# Design review: a helical minibinder against a MIP18 family-like domain-containing protein

Target sequence: MIEELSEENVRKILSVVKHPAIDRSLLDLGILKKITVEESRVIITLALPFSGIPKQIEDYLAHSVREPIKNLGYEVEVKTTVMNQEELQKFLAMEKEAWGI

Starting binder sequence: SLEELQALAKEYQDRVEALERKLAAGEEGGPARRRDETNLTEDSVTFKMLAGIVRIEEARAAAQ

Co-folded model of the target and the binder:
Amino acid sequence: MIEELSEENVRKILSVVKHPAIDRSLLDLGILKKITVEESRVIITLALPFSGIPKQIEDYLAHSVREPIKNLGYEVEVKTTVMNQEELQKFLAMEKEAWGI
Amino acid sequence: SLEELQALAKEYQDRVEALERKLAAGEEGGPARRRDETNLTEDSVTFKMLAGIVRIEEARAAAQ
């Protein structure tokens, strides 16, 4: 019944997933870094702003992207990495803008 | 659990406040100050994420 899932469709579905503290999507913030779609399996790579992020935050973010795709009937694997310098600067600029300063 | 998230958010709030006091009281620059400024940035981002998650989970719990 559901059409075959593509990377573009997954990106569109996840584009509305927002950060818990910032009024921006995970996609816009660069946290949603990579999407790979295999026949019945989706692999999502999240990029965190630095290596010291508590596991509780990591788990929360992973859950927020896993559930919309899992609800479509696909297996989901979530991988985590750390932002490079360019990604980090973009993230920090958006965070500062979202806080109104 | 929500209690664990609340405790962790409090821990990071305390870390941020301590760094703010240290930097405000500090009279020296250099590598030590830059390290404290970096730590403040990272702990502040972490606290904001935790606080946001706590707010969502508290609202979810109150709706039950």

The target was a MIP18 family-like domain-containing protein, or possibly one domain of it. The site combined loop residues, including His19, Pro20, Pro49, Phe50 and Pro54, with helical residues such as Gln56, Ile57, Tyr60, Phe91 and Trp99. This made for a largely nonpolar surface, rich in prolines and aromatic rings.

The 64-residue binder met it with two helices. Leu5, Leu8 and Tyr12 of the first helix lay against the patch formed by target Pro54 and Gln56. The second helix covered the wider site through Glu42, Val45, Thr46, Lys48, Met49, Leu50, Ile53 and Ile56.

All structures and binding effects described here were predicted by computation, and none is an experimental finding. Each mutant was made from, and compared with, the best design at that point, called the parent.

## Mutant 1: p.Asp36Ser

The p.Asp36Ser mutation was predicted to boost binding. Position 36, in the binder's second helix, made no lasting contact with the target as either aspartate or serine, so the contacts did not explain the gain. Removing a negative charge may have acted indirectly, for instance on local conformation. Ser36 was carried forward.

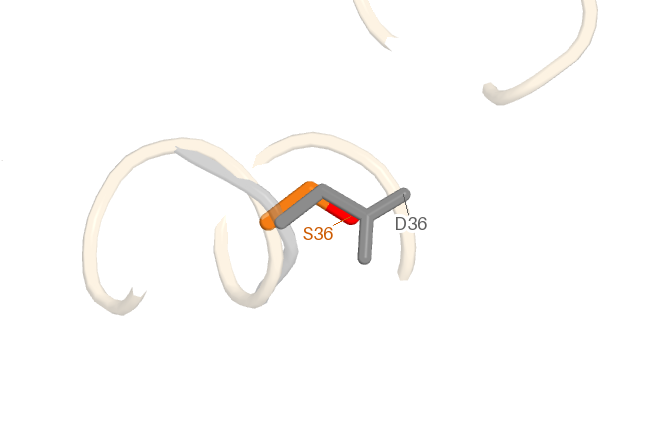
Binder p.Asp36Ser, with the old side chain in gray and the new one in orange; target residues, blue in these close-ups, are too distant to appear here. These views use one predicted model apiece and draw its polar contacts as dashes; the discussion ignores those that don't recur across predictions.

## Mutant 2: p.Ser44Arg

With p.Ser44Arg, the design underperformed the parent in silico. Neither side chain at this second-helix position engaged the target steadily, but binder Thr41, about a turn away, lost its contact with target Leu92. The long, charged arginine may have disturbed how that stretch of helix sat. Ser44 was retained.

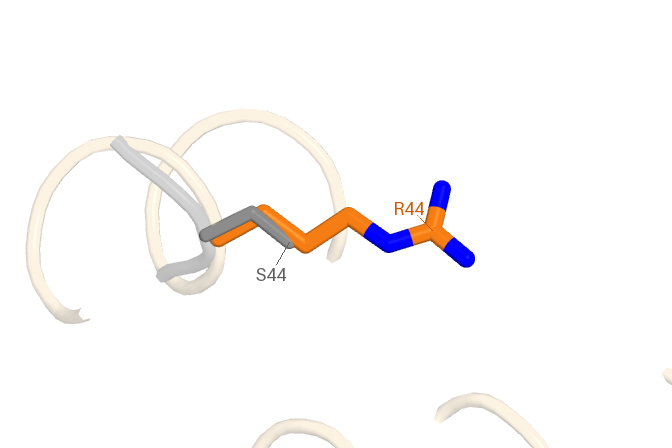
Binder p.Ser44Arg, with no target residue near enough to be drawn.

## Mutant 3: p.Gly52Phe and p.Arg55Leu

Predicted affinity was much lower when p.Gly52Phe and p.Arg55Leu were introduced together in the second helix. Binder Gly52 had only grazed target Pro20 and Ala21, whereas phenylalanine rested against both. Binder position 55 had no stable target partner before or after.

Added contact therefore did not make a better design. A ring may have been too bulky where the helix passed the target loop, although the effect could not be separated from the loss of the arginine. Both mutations were dropped.

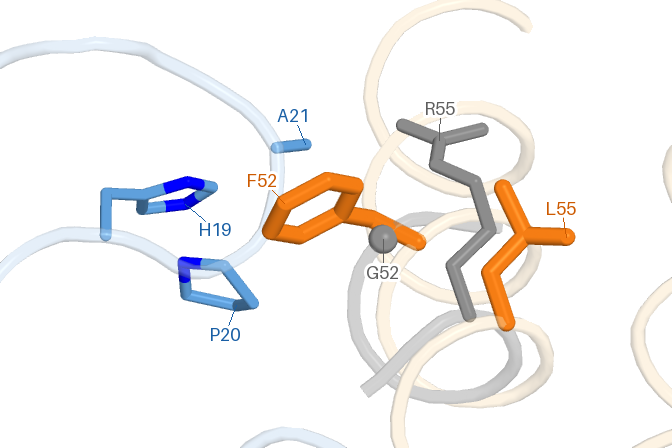
Binder p.Gly52Phe and p.Arg55Leu, shown with target His19, Pro20 and Ala21.

## Mutant 4: p.Leu8Phe and p.Gly52Ser

The combination of p.Leu8Phe and p.Gly52Ser was predicted to weaken binding sharply. In the first helix, Leu8 had touched target Pro54 and Gln56, while phenylalanine kept only Gln56. In the second, Ser52 settled against target Ala21, and binder Ile56 came away from target Pro20.

Even a small side chain at position 52 may have shifted the helix against the loop, but either mutation could have caused the decline. Neither was kept.

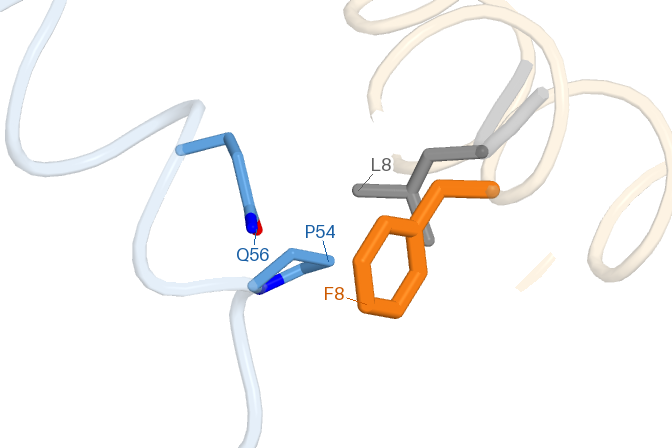
Binder p.Leu8Phe beside target Pro54 and Gln56.

## Mutant 5: p.Glu3Arg

Predicted affinity was essentially unchanged by p.Glu3Arg. This position near the start of the first helix had no persistent contact with the target in either form, consistent with its tolerance of a charge reversal. The parent stayed as it was.

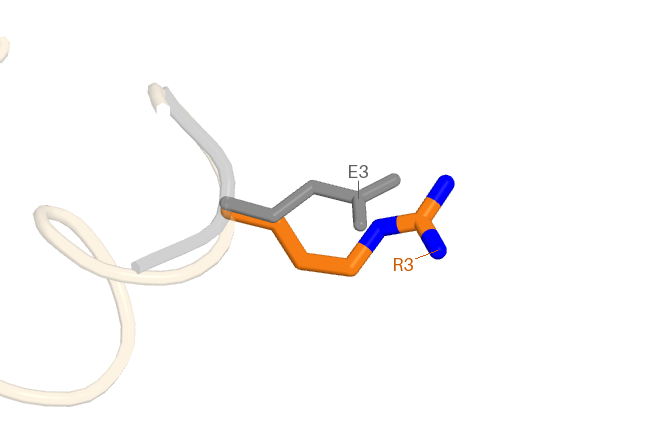
Binder p.Glu3Arg, with no target residue within drawing distance.

## Mutant 6: p.Ile53Arg

The p.Ile53Arg mutant underperformed in silico by a wide margin. Binder Ile53, in the second helix, had bridged target Pro20, Ile57 and Tyr60. Arginine still reached Ile57 and Tyr60 but lost Pro20. A flexible, charged side chain was probably a poor substitute for a compact hydrocarbon among these largely nonpolar neighbors. The mutation was discarded.

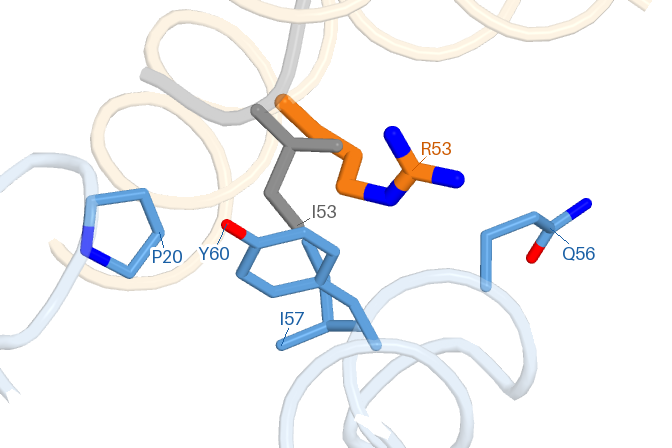
Binder p.Ile53Arg among target Pro20, Gln56, Ile57 and Tyr60.

## Mutant 7: p.Ile53Trp

At the same position, p.Ile53Trp was predicted to diminish binding greatly. Tryptophan lay against target Gln56 and Tyr60, giving up the contacts that isoleucine had made with Pro20 and Ile57. Binder Leu5 also lost target Gln56.

Hydrophobic character alone thus appeared insufficient. Arginine and tryptophan were both larger than isoleucine and both lost target Pro20, suggesting that fit between the target's loop and helix mattered here. Ile53 remained in the binder.

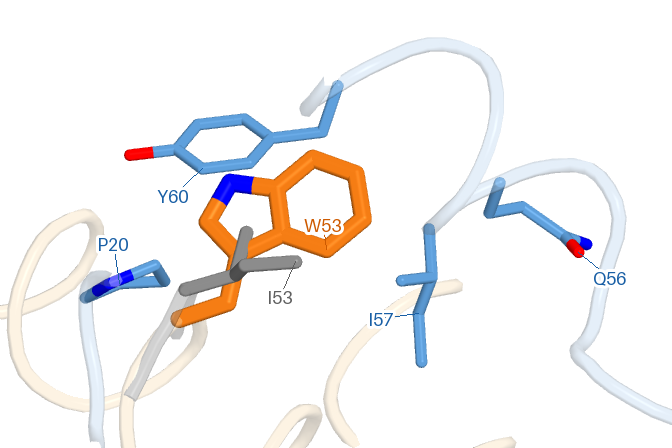
Binder p.Ile53Trp with target Pro20, Gln56, Ile57 and Tyr60.

## Mutant 8: p.Lys48His

The design carrying p.Lys48His outperformed the parent in silico. Lys48, in the second helix, had simply leaned on target Trp99. Histidine preserved that packing and added hydrogen bonds to target Glu95 and Trp99.

An imidazole ring offers a flat face along with nitrogens that can donate or accept hydrogen bonds. That combination plausibly suited a spot where an acidic side chain lay beside an indole. His48 joined Ser36 in the new parent.

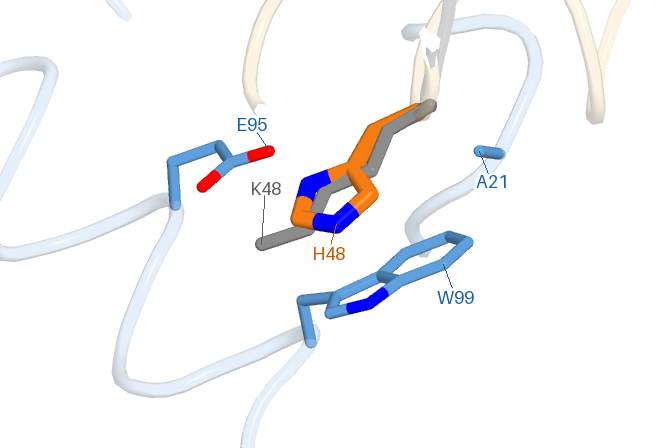
Binder p.Lys48His with target Ala21, Glu95 and Trp99.

## Mutant 9: p.Glu42Met and p.Thr46Phe

Together, p.Glu42Met and p.Thr46Phe left predicted binding about the same. Both lay in the second helix. Met42 contacted target Phe50, as glutamate had. Thr46 had touched only target Pro54, whereas Phe46 spread across target Phe50, Gly52, Ile53, Pro54 and Ile57. Elsewhere, binder Met49 gained target Pro20 and binder Leu8 lost target Pro54.

The ring may have won its extra surface at the expense of existing packing, or the two mutations may have offset each other. Neither was carried forward.

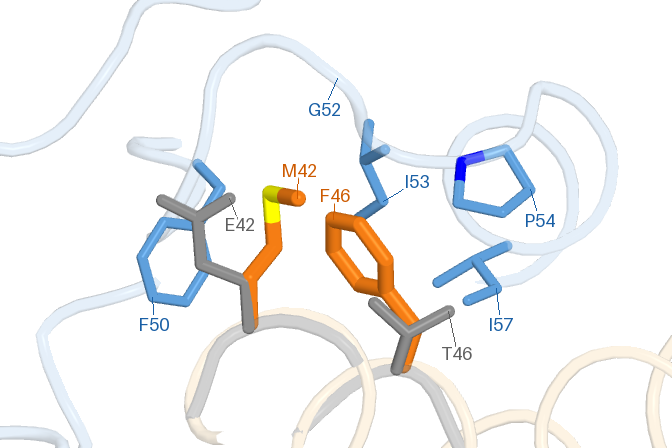
Binder p.Thr46Phe and p.Glu42Met with target Phe50, Gly52, Ile53, Pro54 and Ile57.

## Mutant 10: p.Leu8Asn

The p.Leu8Asn mutant performed on a par with the parent in silico. Leucine's packing against target Pro54 and Gln56 gave way to a hydrogen bond between asparagine and Gln56. Amides pair readily, so the polar interaction may have made up for the lost nonpolar contact. Leu8 was retained.

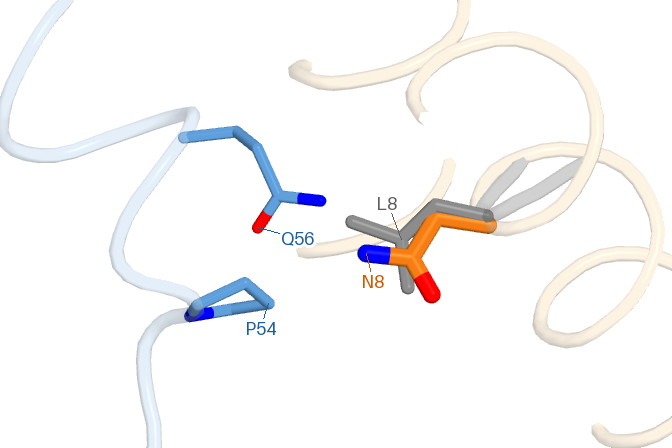
Binder p.Leu8Asn next to target Pro54 and Gln56.

## Mutant 11: p.Val45Ile

No appreciable change in predicted affinity followed p.Val45Ile. Isoleucine kept valine's contacts with target Phe50 and Phe91 and also reached Glu95. Its neighbors on the second helix adjusted: Met49 gained target Pro49 but lost Phe91, and Thr41 lost target Leu92. The extra carbon seemed to redistribute packing without improving it, and the parent kept Val45.

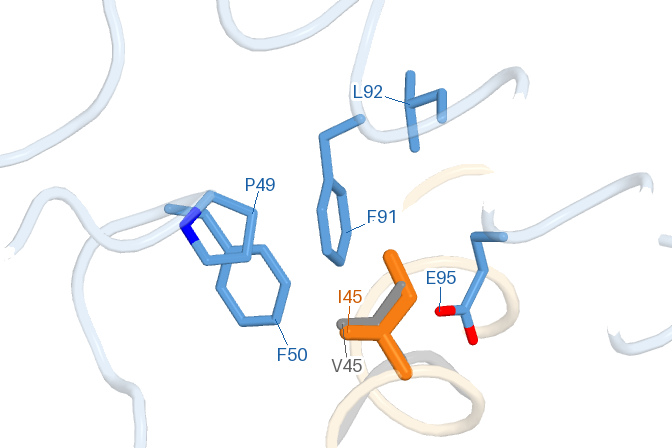
Binder p.Val45Ile with target Pro49, Phe50, Phe91, Leu92 and Glu95.

## Mutant 12: p.Glu57Gly

The p.Glu57Gly mutation was predicted to be roughly neutral for binding. Glu57, late in the second helix, had only brushed target Tyr60, and glycine made no steady contact. The glutamate apparently contributed little at the interface, and glycine's usual cost to a helix was not evident in the outcome. The mutation was not adopted.

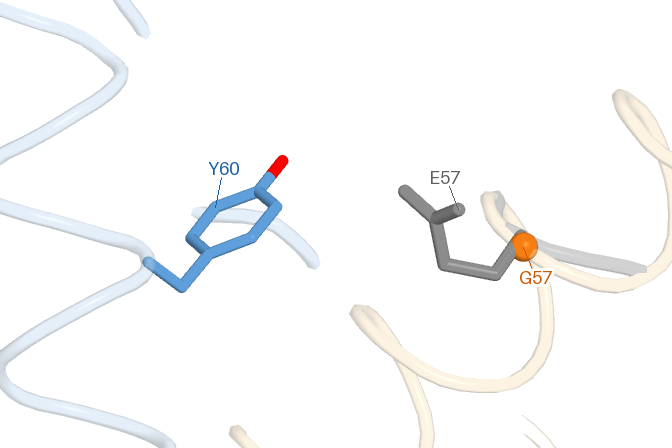
Binder p.Glu57Gly near target Tyr60.

## Mutant 13: p.Gly52Ile

Predicted affinity was lower with p.Gly52Ile. Where glycine had skimmed target Pro20 and Ala21, isoleucine met Asp23, Leu26 and Trp99. Binder Ile56 picked up target Ala21, Ile22 and Asp23, but binder Met49 lost target His19 and Phe91, and binder Leu5 lost target Gln56.

Such widespread changes suggested that the binder had shifted to accommodate the branched side chain, trading central contacts for peripheral ones. Here the penalty could be assigned to position 52 alone. The glycine stayed.

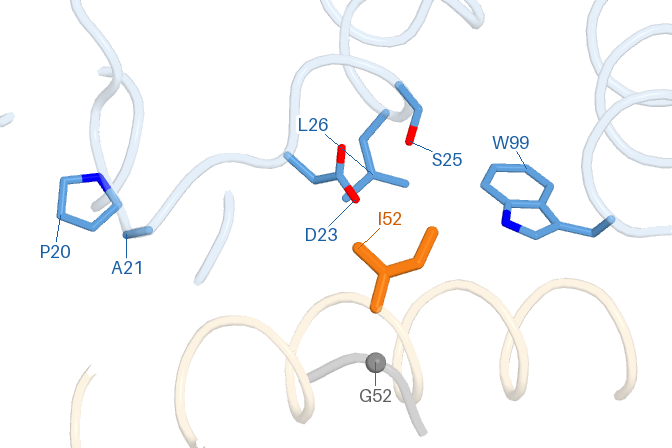
Binder p.Gly52Ile with target Pro20, Ala21, Asp23, Ser25, Leu26 and Trp99.

## Mutant 14: p.Glu3Arg and p.Met49Phe

Pairing p.Glu3Arg with p.Met49Phe was predicted to strengthen binding. Binder position 3 still made no lasting target contact. In the parent, Met49 of the second helix had touched target His19, Ile57 and Phe91. Phenylalanine kept these and extended to Pro20, Ile31 and Leu61.

Because p.Glu3Arg alone had been neutral in an earlier parent, the gain most likely came from p.Met49Phe. The broad, rigid ring appeared to fill this mostly hydrophobic pocket more completely than methionine had. Both mutations were carried forward, alongside Ser36 and His48.

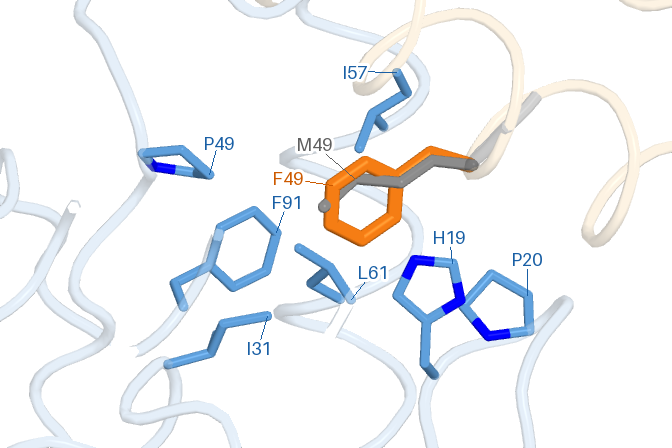
Binder p.Met49Phe among target His19, Pro20, Ile31, Pro49, Ile57, Leu61 and Phe91.

## Mutant 15: p.Glu4Arg

With p.Glu4Arg, the design roughly matched the parent in silico. Neither residue at this first-helix position held a contact with the target. Binder Leu8 lost target Pro54 without evident cost, in keeping with the result for p.Leu8Asn. The parent was unchanged.

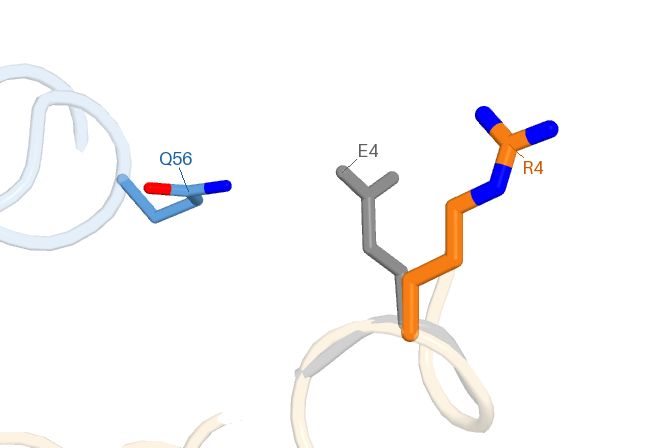
Binder p.Glu4Arg, shown with target Gln56.

## Mutant 16: p.His48Arg

The p.His48Arg mutation made little difference to predicted affinity. Histidine had both packed against and hydrogen-bonded to target Glu95 and Trp99. Arginine maintained the packing and replaced those hydrogen bonds with a salt bridge to Glu95.

Histidine and arginine each engaged both target residues, whereas the original lysine had contacted only Trp99. This dual engagement, more than positive charge, seemed to be what the position rewarded. His48 was kept.

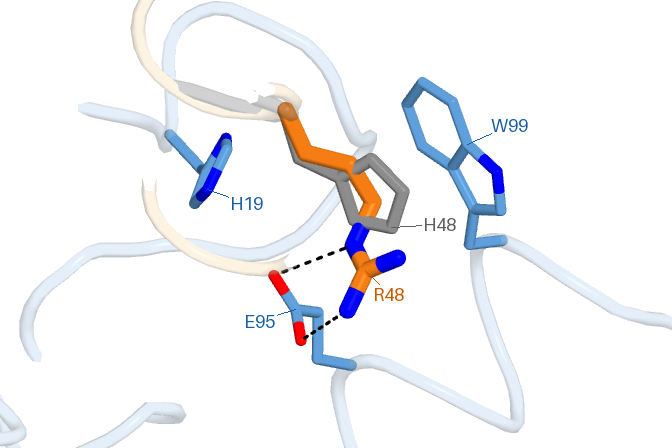
Binder p.His48Arg with target His19, Glu95 and Trp99.

## Mutant 17: p.Gly52Tyr

Introducing p.Gly52Tyr was predicted to diminish binding severely. Tyrosine pressed against target Pro20, which glycine had scarcely touched, and binder Phe49 and Ile53 both lost their contacts with that proline. Binder Leu5 also parted from target Gln56. A new hydrogen bond and packing between binder Glu57 and target Tyr60 did not compensate.

The ring probably acted as a wedge, holding the target loop away from the binder's central hydrophobic residues. The mutation was discarded.

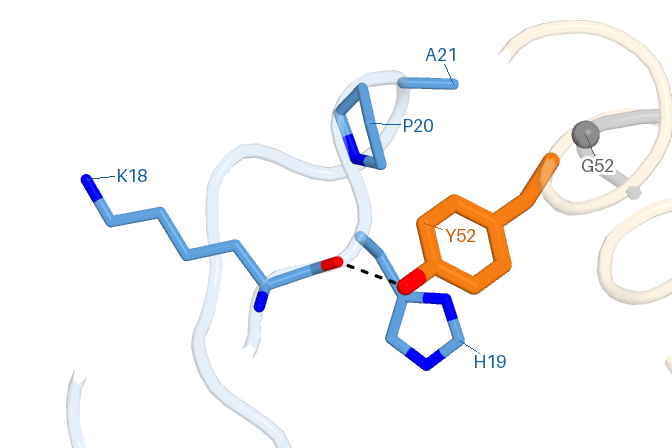
Binder p.Gly52Tyr beside target Lys18, His19, Pro20 and Ala21.

## Mutant 18: p.Glu4Gln

Predicted binding stayed about level with p.Glu4Gln. Glutamine, like glutamate, formed no stable contact with the target. Taken with p.Glu4Arg, this suggested that negative, neutral and positive side chains were similarly acceptable at binder position 4. Glu4 was retained.

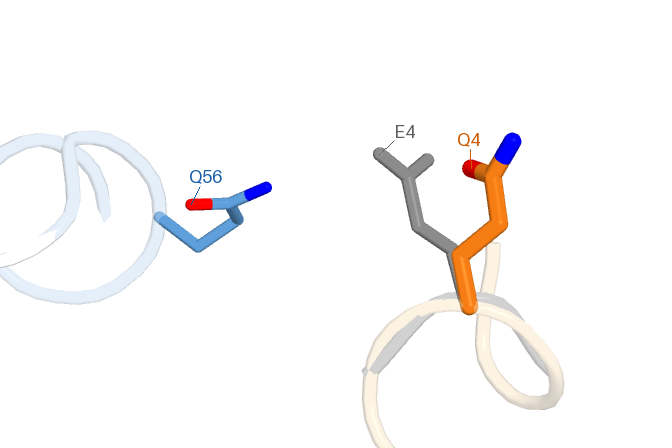
Binder p.Glu4Gln, shown with target Gln56.

## The resulting design: p.Glu3Arg, p.Asp36Ser, p.Lys48His and p.Met49Phe

The best design overall was mutant 14. It far outperformed the starting binder in silico, and its interface was predicted with confidence.

Final binder sequence: SLRELQALAKEYQDRVEALERKLAAGEEGGPARRRSETNLTEDSVTFHFLAGIVRIEEARAAAQ

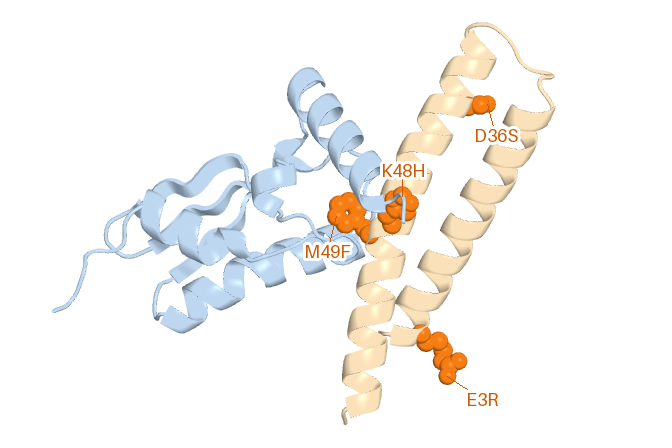
The whole final complex, with the target in pale blue, the binder in pale orange and the side chains that differ from the start as orange spheres.

## What this target wants from a binder

The predictions favored an interface carried mainly by the binder's second helix. At position 49 they preferred phenylalanine to methionine in the pocket lined by target His19, Pro20, Ile31, Ile57, Leu61 and Phe91. At binder position 53 they favored compact, branched isoleucine, spanning target Pro20, Ile57 and Tyr60. Binder position 48 did best with histidine or arginine, each able to lie against target Trp99 while making a polar interaction with Glu95.

Around that center, binder Thr41 met target Leu92, binder Glu42 and Val45 covered target Phe50, and binder Leu50 and Ile56 touched target Ile57 and Pro20, respectively. Binder Leu5, Leu8, Tyr12 and Thr46 covered the target's Pro54 and Gln56 patch. The more hydrophobic replacements tried at binder positions 42, 45 and 46 brought no predicted benefit, nor did isolated charge changes at positions 3 and 4. Serine was favored over aspartate at binder position 36, for reasons the contacts did not reveal.

The predictions argued against arginine at binder position 44, against large or charged replacements such as tryptophan and arginine at 53, and against replacing binder Gly52. Every mutant with a side chain at 52 had lower predicted affinity, although only isoleucine and tyrosine were tested alone. The favored arrangement kept glycine opposite target Pro20 and Ala21, apparently leaving room for that loop to settle against binder Phe49, Ile53 and Ile56.